Antibody Fv mutations against bacterial kynurenine formamidase

The Fv covers a patch of kynurenine formamidase made of helices and neighboring loops, where prolines and other nonpolar side chains lie among charged ones. All structures here are computed, and every statement about binding comes from a prediction rather than a measurement.

Target sequence: MKVIDLSHAIEKGMPIFPGDPEPSIESAFTHEQDSFHVNRLLLGSHTGTHIDAPYHIDPLGDPIDTIPIHRFVGMGVKVVLTQLKAETPITPVMLAPSLQEAVPGDFLIIHTGWDHYFHHHDHYQRHPYLTPEAAQMVVEKQMSLIAIDALNVDPTRKEIYPAHEILMKNNCLIVENLCRLDQIKETRGLYAFLPLKLKGADGSPVRGIYLQL

Starting Fv: VH: DVQLQESGPSLVKPSQTLSLTCSVTGDTRAIQDVSWIRKFPGNRLEYMGYVKQNGKTFYNPSLKSRISITRDTSKNQYYLDLNSVTTEDTATYYCANFTLDYWGQGTLVTVSA VL: DIVLTQSPATLSVTPGNSVSLSCRASQSIESYLHWYQQKSHESPRLLIKYASIRESGIPSRFSGSGSGTDFTLSINSVETEDFGMYFCQQTETKLRTFGGGTKLEIK

Predicted complex (target, then binder):
Amino acid sequence: MKVIDLSHAIEKGMPIFPGDPEPSIESAFTHEQDSFHVNRLLLGSHTGTHIDAPYHIDPLGDPIDTIPIHRFVGMGVKVVLTQLKAETPITPVMLAPSLQEAVPGDFLIIHTGWDHYFHHHDHYQRHPYLTPEAAQMVVEKQMSLIAIDALNVDPTRKEIYPAHEILMKNNCLIVENLCRLDQIKETRGLYAFLPLKLKGADGSPVRGIYLQL
Amino acid sequence: DVQLQESGPSLVKPSQTLSLTCSVTGDTRAIQDVSWIRKFPGNRLEYMGYVKQNGKTFYNPSLKSRISITRDTSKNQYYLDLNSVTTEDTATYYCANFTLDYWGQGTLVTVSA
Amino acid sequence: DIVLTQSPATLSVTPGNSVSLSCRASQSIESYLHWYQQKSHESPRLLIKYASIRESGIPSRFSGSGSGTDFTLSINSVETEDFGMYFCQQTETKLRTFGGGTKLEIK
Repeated sequence: MKVIDLSHAIEKGMPIFPGDPEPSIESAFTHEQDSFHVNRLLLGSHTGTHIDAPYHIDPLGDPIDTIPIHRFVGMGVKVVLTQLKAETPITPVMLAPSLQEAVPGDFLIIHTGWDHYFHHHDHYQRHPYLTPEAAQMVVEKQMSLIAIDALNVDPTRKEIYPAHEILMKNNCLIVENLCRLDQIKETRGLYAFLPLKLKGADGSPVRGIYLQL
Repeated sequence: DVQLQESGPSLVKPSQTLSLTCSVTGDTRAIQDVSWIRKFPGNRLEYMGYVKQNGKTFYNPSLKSRISITRDTSKNQYYLDLNSVTTEDTATYYCANFTLDYWGQGTLVTVSA
Repeated sequence: DIVLTQSPATLSVTPGNSVSLSCRASQSIESYLHWYQQKSHESPRLLIKYASIRESGIPSRFSGSGSGTDFTLSINSVETEDFGMYFCQQTETKLRTFGGGTKLEIK
């Protein structure tokens, strides 16, 4: 079994969505003082590689801890869009060939290559993003989850996020901040994006993986 | 099920402050950010601004010196104050959610001596 | 400010016929254009969001198209309940703006 880790390390000073809580990992007990080590973690629910729950944008939406576990593991179809420039809209025409290979209930995995800019704060925020029509097509093809190797499925600099609205309203989960999608050769394969079971939360960091059996 | 309803005076004299309340009832969790819009005689619509749940506001620059939008989250009420009104402020006033897909019924405010 | 220009100002139509309403933006708004219907003594009703996505509960005779600066609302086989005002509205900028409206009336 081969496993590819699709997650960024969580560390102080990592890129965050503007205004989100800063992560920190601090010693609570140390080997020198206590003969063992324990960290205290302070994380946002959307820190690093993470999954959104409907509650993130819908006050009536489900929180992350109530979503059935099977929603976080599934077959995904990868679309390669690594040639896109900054702030290029991802259109239905760009997604259509890969969505023809998908079956209802699949994950759509969008490989932009923007993870290369993860530590370049200004450029990382200027990622490609879904048009409203593209998000609608994803829903019409009955994708259960969409995942991207960029900060946001919508344009980070705007106030209204139509892709989040369309996807979350139609029970399509969202995973952001993936990395290493270039290491996956297969168009369709097995993915897992397992959240922490955070009671009442609007999302969770995940350890995203690709599994080759 | 959620409803928005505007309330306040229907007649305001020039130079006074127009004050309106938007009350959110039913499943009030569905509406937490509120916009104000007005429709003039002659069917011209103008976006006035919004207030978010966290208190952040945006005001139409044409109104910025005269407008205040506030909220009381404990009452699920949102308030519009428009200072120094003139007859040009005669309009039907609506509150709506942030994305403008839920609207109140509107209230006509006439500014007249 | 983004100016939205709707044309025509008035459309007279016999029920059963089809019509198209135009909205033109002063600069590109991508697909961040929405269509509303407002009947006499009612509040605005969202019909089409993001240029082409029909809101839930809206009859299929309503459709939207366009992107960039030129947008169209189409009503296939107009019904008597469709008469009233139609407005476009954009959300590309923080200051939302509306078109001047098209009145759809019985011929």

Numbering is sequential along each chain. Binder residues are marked VH or VL, and all others belong to the target. At the start, VL lies against Tyr129, Pro132, Glu133, Gln136 and the stretch from Lys158 to Glu165, while VH reaches Pro59, Leu60 and Glu159. Each variant is made from, and compared with, the reference, meaning the best design so far.

1. The thing to know about VL Y50W is that it is predicted to strengthen the interaction. In CDR-L2, the tyrosine rests on Pro132 and Pro162 and hydrogen-bonds to Glu165. Tryptophan gives up that bond but keeps both prolines and reaches Ile160, so its broader ring probably covers this nonpolar surface better. VL Lys49 and VH Lys56 gain salt bridges to Glu165 and Glu159, while VH Tyr50 loses its hydrogen bond to Glu159. This variant becomes the reference.

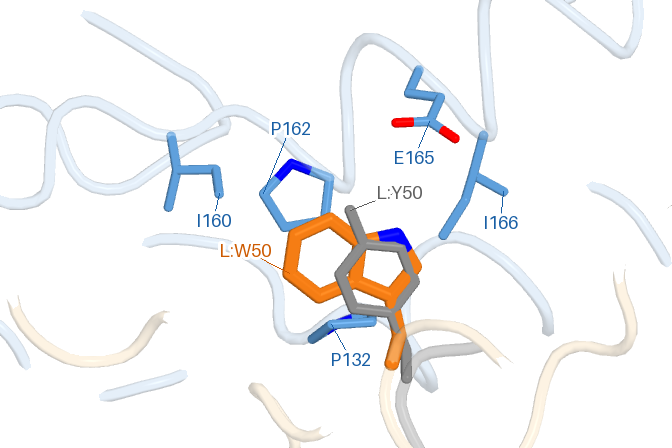
VL Y50W with target Pro132, Ile160, Pro162 and Glu165, showing the old side chain in gray, the new one in orange and the target's residues in blue. The close-ups each come from a single predicted structure, whose polar contacts are dashed; a bond that most other predictions lack is treated as absent in the text.

2. VL Y32H is predicted to be highly unfavorable for binding. The CDR-L1 tyrosine lies against Lys158, Ile160 and Pro162, whereas the histidine variant cannot be placed reliably on the target. A smaller, more polar ring may cover these residues poorly. The reference stands.

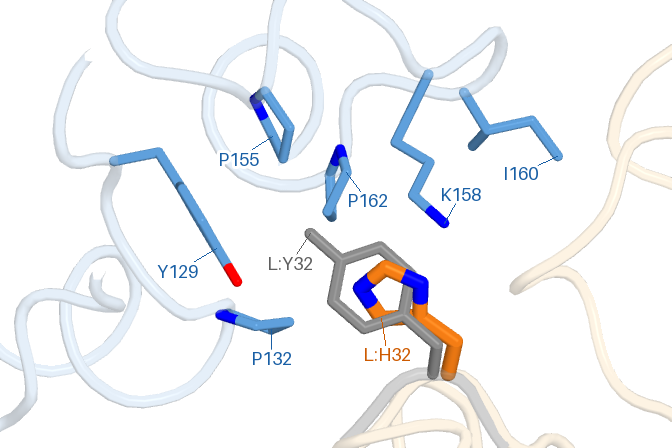
VL Y32H with target Lys158, Ile160 and Pro162.

3. From what the model says, VL E92D likely has little effect on binding. Glutamate and aspartate both form a salt bridge from CDR-L3 to Lys158, which suggests that this pairing tolerates a shorter acid. The reference keeps glutamate.

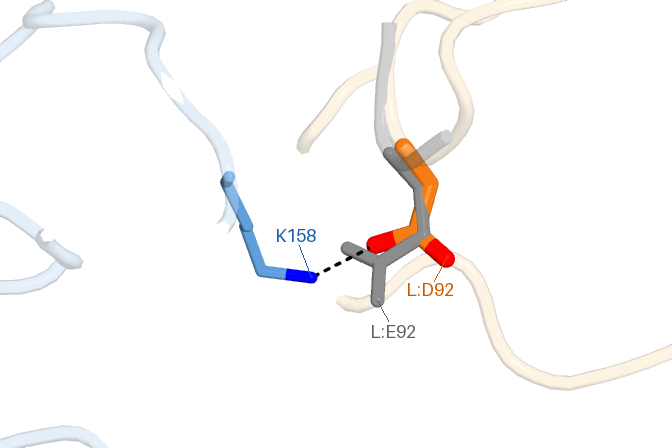
VL E92D with target Lys158.

4. As far as predicted binding goes, VL T91G is strongly detrimental. The CDR-L3 threonine contacts Ile160, and with glycine no dependable complex emerges. Removing the side chain may leave a gap or loosen the loop. The mutation is dropped.

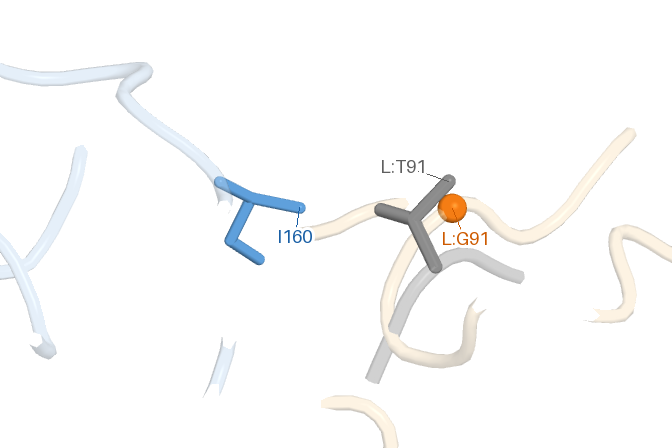
VL T91G with target Ile160.

5. Put simply, VL Y32W is expected to make the Fv stick much less tightly. The variant's position on the target is uncertain, so no new contacts can be set against the tyrosine's. The larger ring may not fit beside Lys158, Ile160 and Pro162. Tyrosine stays.

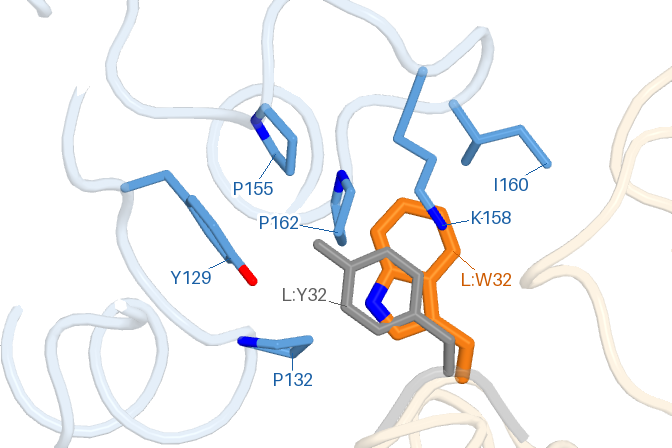
VL Y32W with target Lys158, Ile160 and Pro162.

6. VL E30R greatly weakens the modelled interaction. The CDR-L1 glutamate hydrogen-bonds to Tyr129 and forms a salt bridge with Lys158. Arginine keeps the hydrogen bond but puts a positive charge beside the lysine, and VL Tyr32 loses touch with Lys158 and Ile160. Repulsion is the likely cause, and new contacts elsewhere do not compensate. The reference is unchanged.

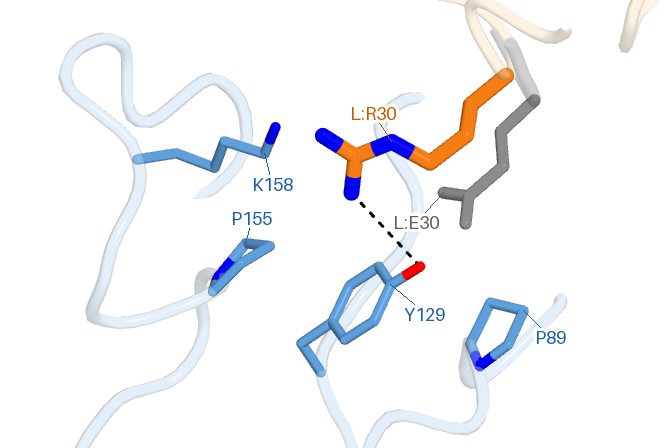
VL E30R with target Tyr129 and Lys158.

7. VL Y32D is very unfavorable for predicted binding. Although Lys158 is nearby, the aspartate variant yields no trustworthy arrangement. A short, charged side chain is presumably a poor substitute for a ring against Ile160 and Pro162. It is not kept.

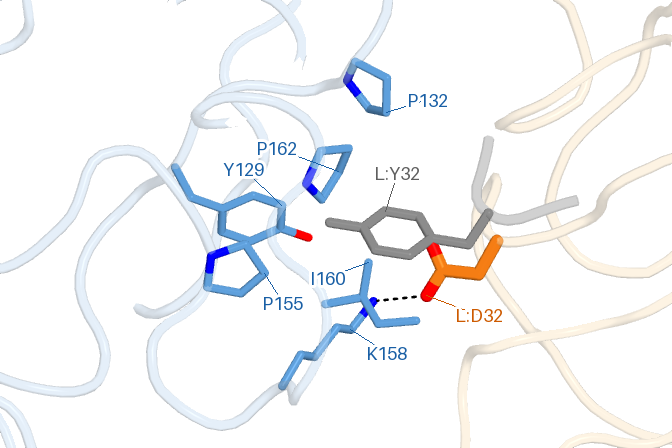
VL Y32D with target Lys158, Ile160 and Pro162.

8. From what the model says, VL Y32F likely diminishes binding sharply. Phenylalanine lacks only the hydroxyl, yet this complex is also too uncertain to interpret. Together, the substitutions suggest that both the ring's size and its hydroxyl matter, although the tyrosine's contacts show no hydrogen bond to the target that would explain this. The reference retains tyrosine.

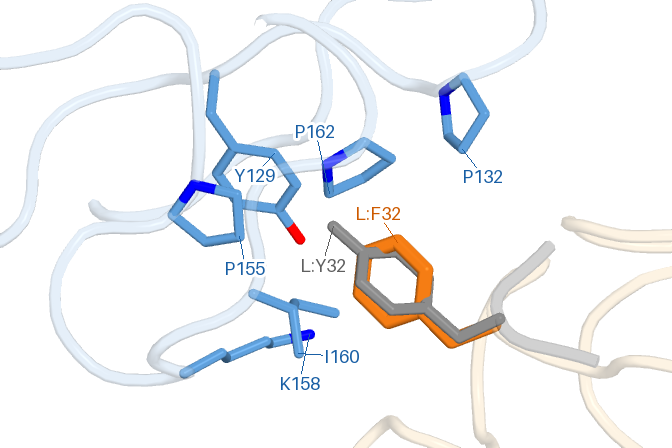
VL Y32F with target Lys158, Ile160 and Pro162.

9. As far as predicted binding goes, VL T91L is beneficial. Leucine meets Ile160 as threonine does, but with a larger, wholly nonpolar side chain that plausibly suits it better. In addition, VL Tyr32 reaches Pro132 and VL Trp50 gains a hydrogen bond to Glu165. This variant is the new reference.

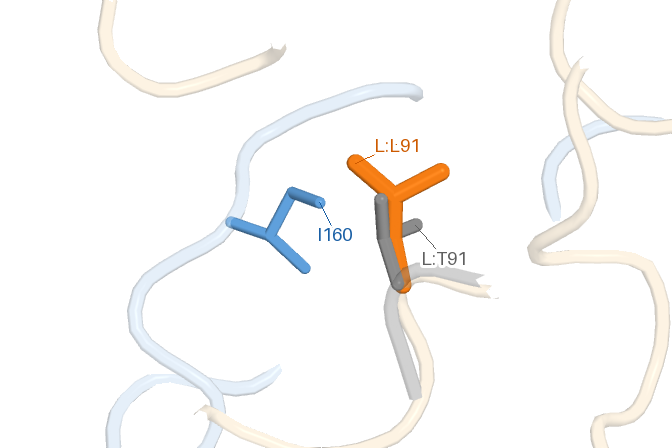
VL T91L with target Ile160.

10. Put simply, VL L91I is expected to make the Fv stick less tightly. Isoleucine only grazes Ile160, and VL Trp50 loses both its Ile160 contact and its bond to Glu165, though VH Asp101 no longer sits close to that acid. Branching next to the backbone, as in threonine, may fit less well here. Leucine is retained.

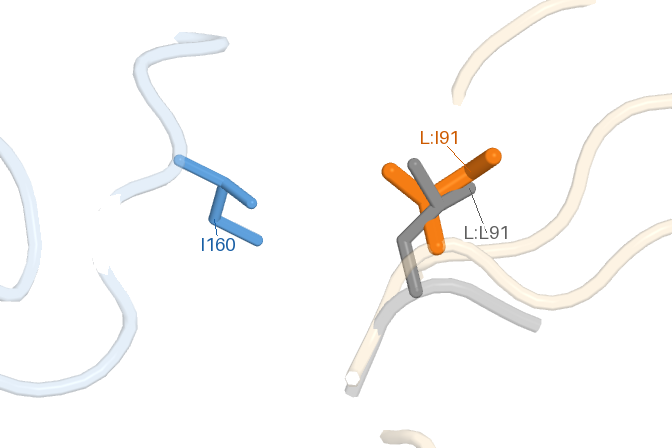
VL L91I with target Ile160.

11. VH F98Q leaves the predicted interaction about where it is. The CDR-H3 phenylalanine just brushes Glu159, while glutamine hydrogen-bonds to that residue's backbone and VH Lys52 gains a salt bridge to its side chain. These polar contacts may merely repay the cost of displacing water. The mutation is not carried forward.

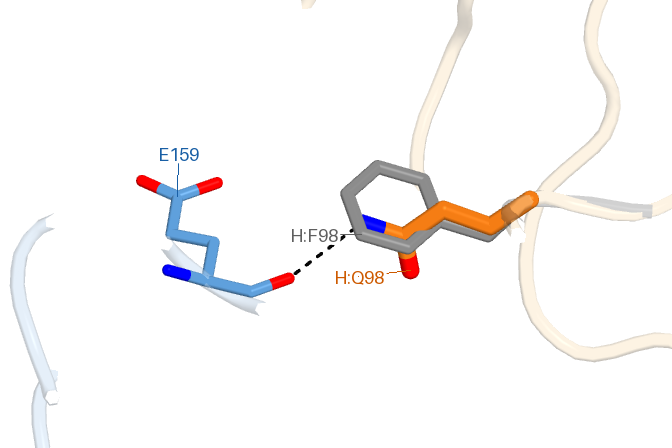
VH F98Q with target Glu159.

12. VH R29K is roughly neutral for computed binding. Neither arginine nor lysine holds a lasting target contact from this CDR-H1 position, and the charge is preserved. VL Lys94 loses its salt bridge to Glu159 at no evident cost. The reference keeps arginine.

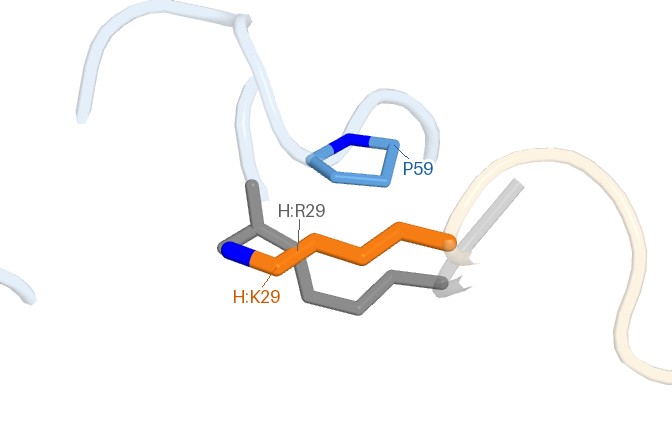
VH R29K near target Pro59, with the old binder laid onto the new pose.

13. From what the model says, VL I53L likely makes little difference to binding. The CDR-L2 isoleucine contacts Ile166. Leucine does too and adds Gln136, while VL Leu91 slips off Ile160. Either aliphatic side chain seems adequate, and isoleucine stays.

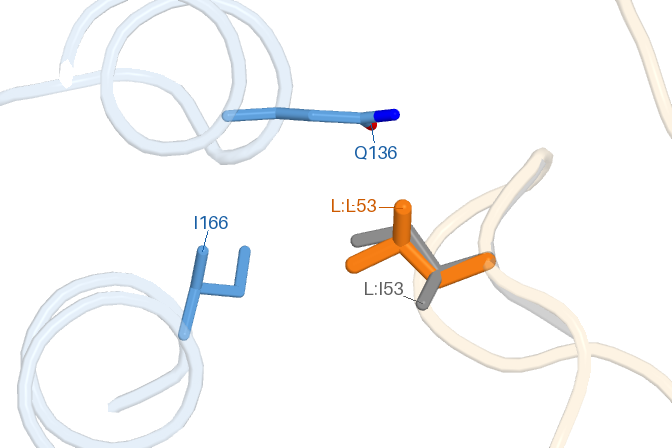
VL I53L with target Gln136 and Ile166.

14. As far as predicted binding goes, VL L91Y is severely detrimental. Tyrosine contacts Ile160 just as leucine does, so the contacts do not explain the decline. The rigid ring may be too bulky for the position. The mutation is set aside.

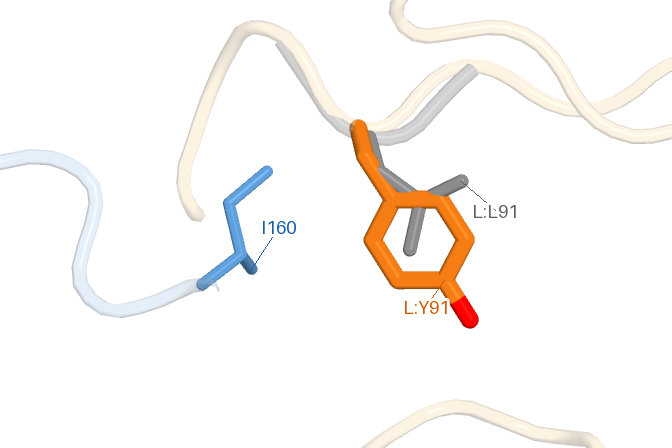
VL L91Y with target Ile160.

15. Put simply, with VL L91M the Fv is expected to stick about as tightly as before. Methionine touches Ile160 only lightly and VL Trp50 loses that residue, but unlike in the isoleucine variant, the tryptophan keeps its bond to Glu165. A flexible chain of about leucine's size appears acceptable. The reference keeps leucine.

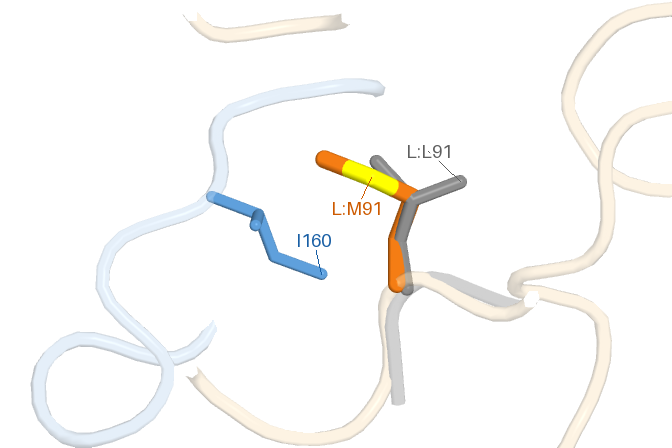
VL L91M with target Ile160.

16. VH F58G is predicted to strengthen the interaction. Neither residue at this CDR-H2 position has a persistent target contact, so the effect is presumably indirect. VH Lys52 gains a salt bridge to Glu159 and VL Lys94 settles against the same glutamate, while VL Leu91 loses contact with Ile160. Removing the ring may give the lysines room. This variant becomes the reference.

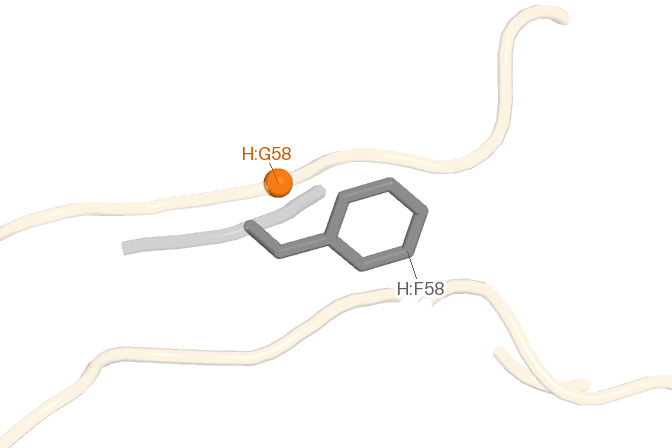
VH F58G, with no target residue close enough to be drawn.

The best design overall carries VL Y50W, VL T91L and VH F58G. It is predicted to bind far better than the starting Fv, and its interface is modelled with confidence.

Final Fv: VH: DVQLQESGPSLVKPSQTLSLTCSVTGDTRAIQDVSWIRKFPGNRLEYMGYVKQNGKTGYNPSLKSRISITRDTSKNQYYLDLNSVTTEDTATYYCANFTLDYWGQGTLVTVSA VL: DIVLTQSPATLSVTPGNSVSLSCRASQSIESYLHWYQQKSHESPRLLIKWASIRESGIPSRFSGSGSGTDFTLSINSVETEDFGMYFCQQLETKLRTFGGGTKLEIK

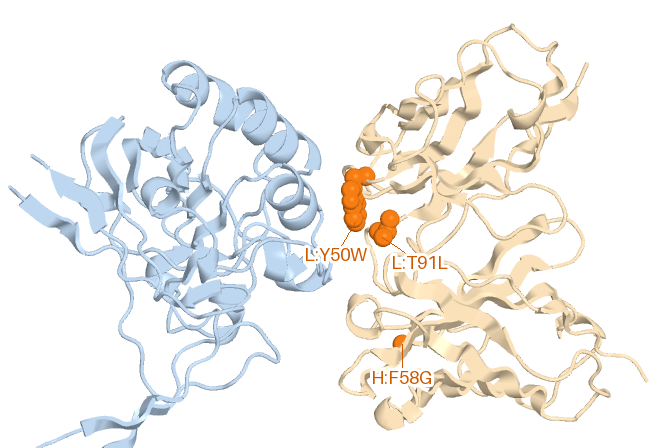
The final complex, with the target in pale blue, the binder in pale orange and the side chains that differ from the start as orange spheres.

The predictions favor a binder that covers Pro132, Ile160 and Pro162 with aromatic rings: tryptophan at VL 50 and tyrosine at VL 32, where every replacement tried does far worse. At VL 91 they favor leucine or methionine, even though direct contact with Ile160 does not persist in the final model. Either isoleucine or leucine serves at VL 53, against Ile166.

Around this center, the favored design matches the target's charges. Lys158 pairs with acids at VL 30 and VL 92, the latter either glutamate or aspartate. Glu159 pairs with VH Lys52 and VL Lys94, and Glu165 with VL Lys49, though these lysines are not tested by mutation. Glycine is preferred to phenylalanine at VH 58, apparently for indirect reasons. The changes to avoid, on these predictions, are a positive charge at VL 30, loss of VL Tyr32, and glycine, tyrosine or, less severely, isoleucine at VL 91.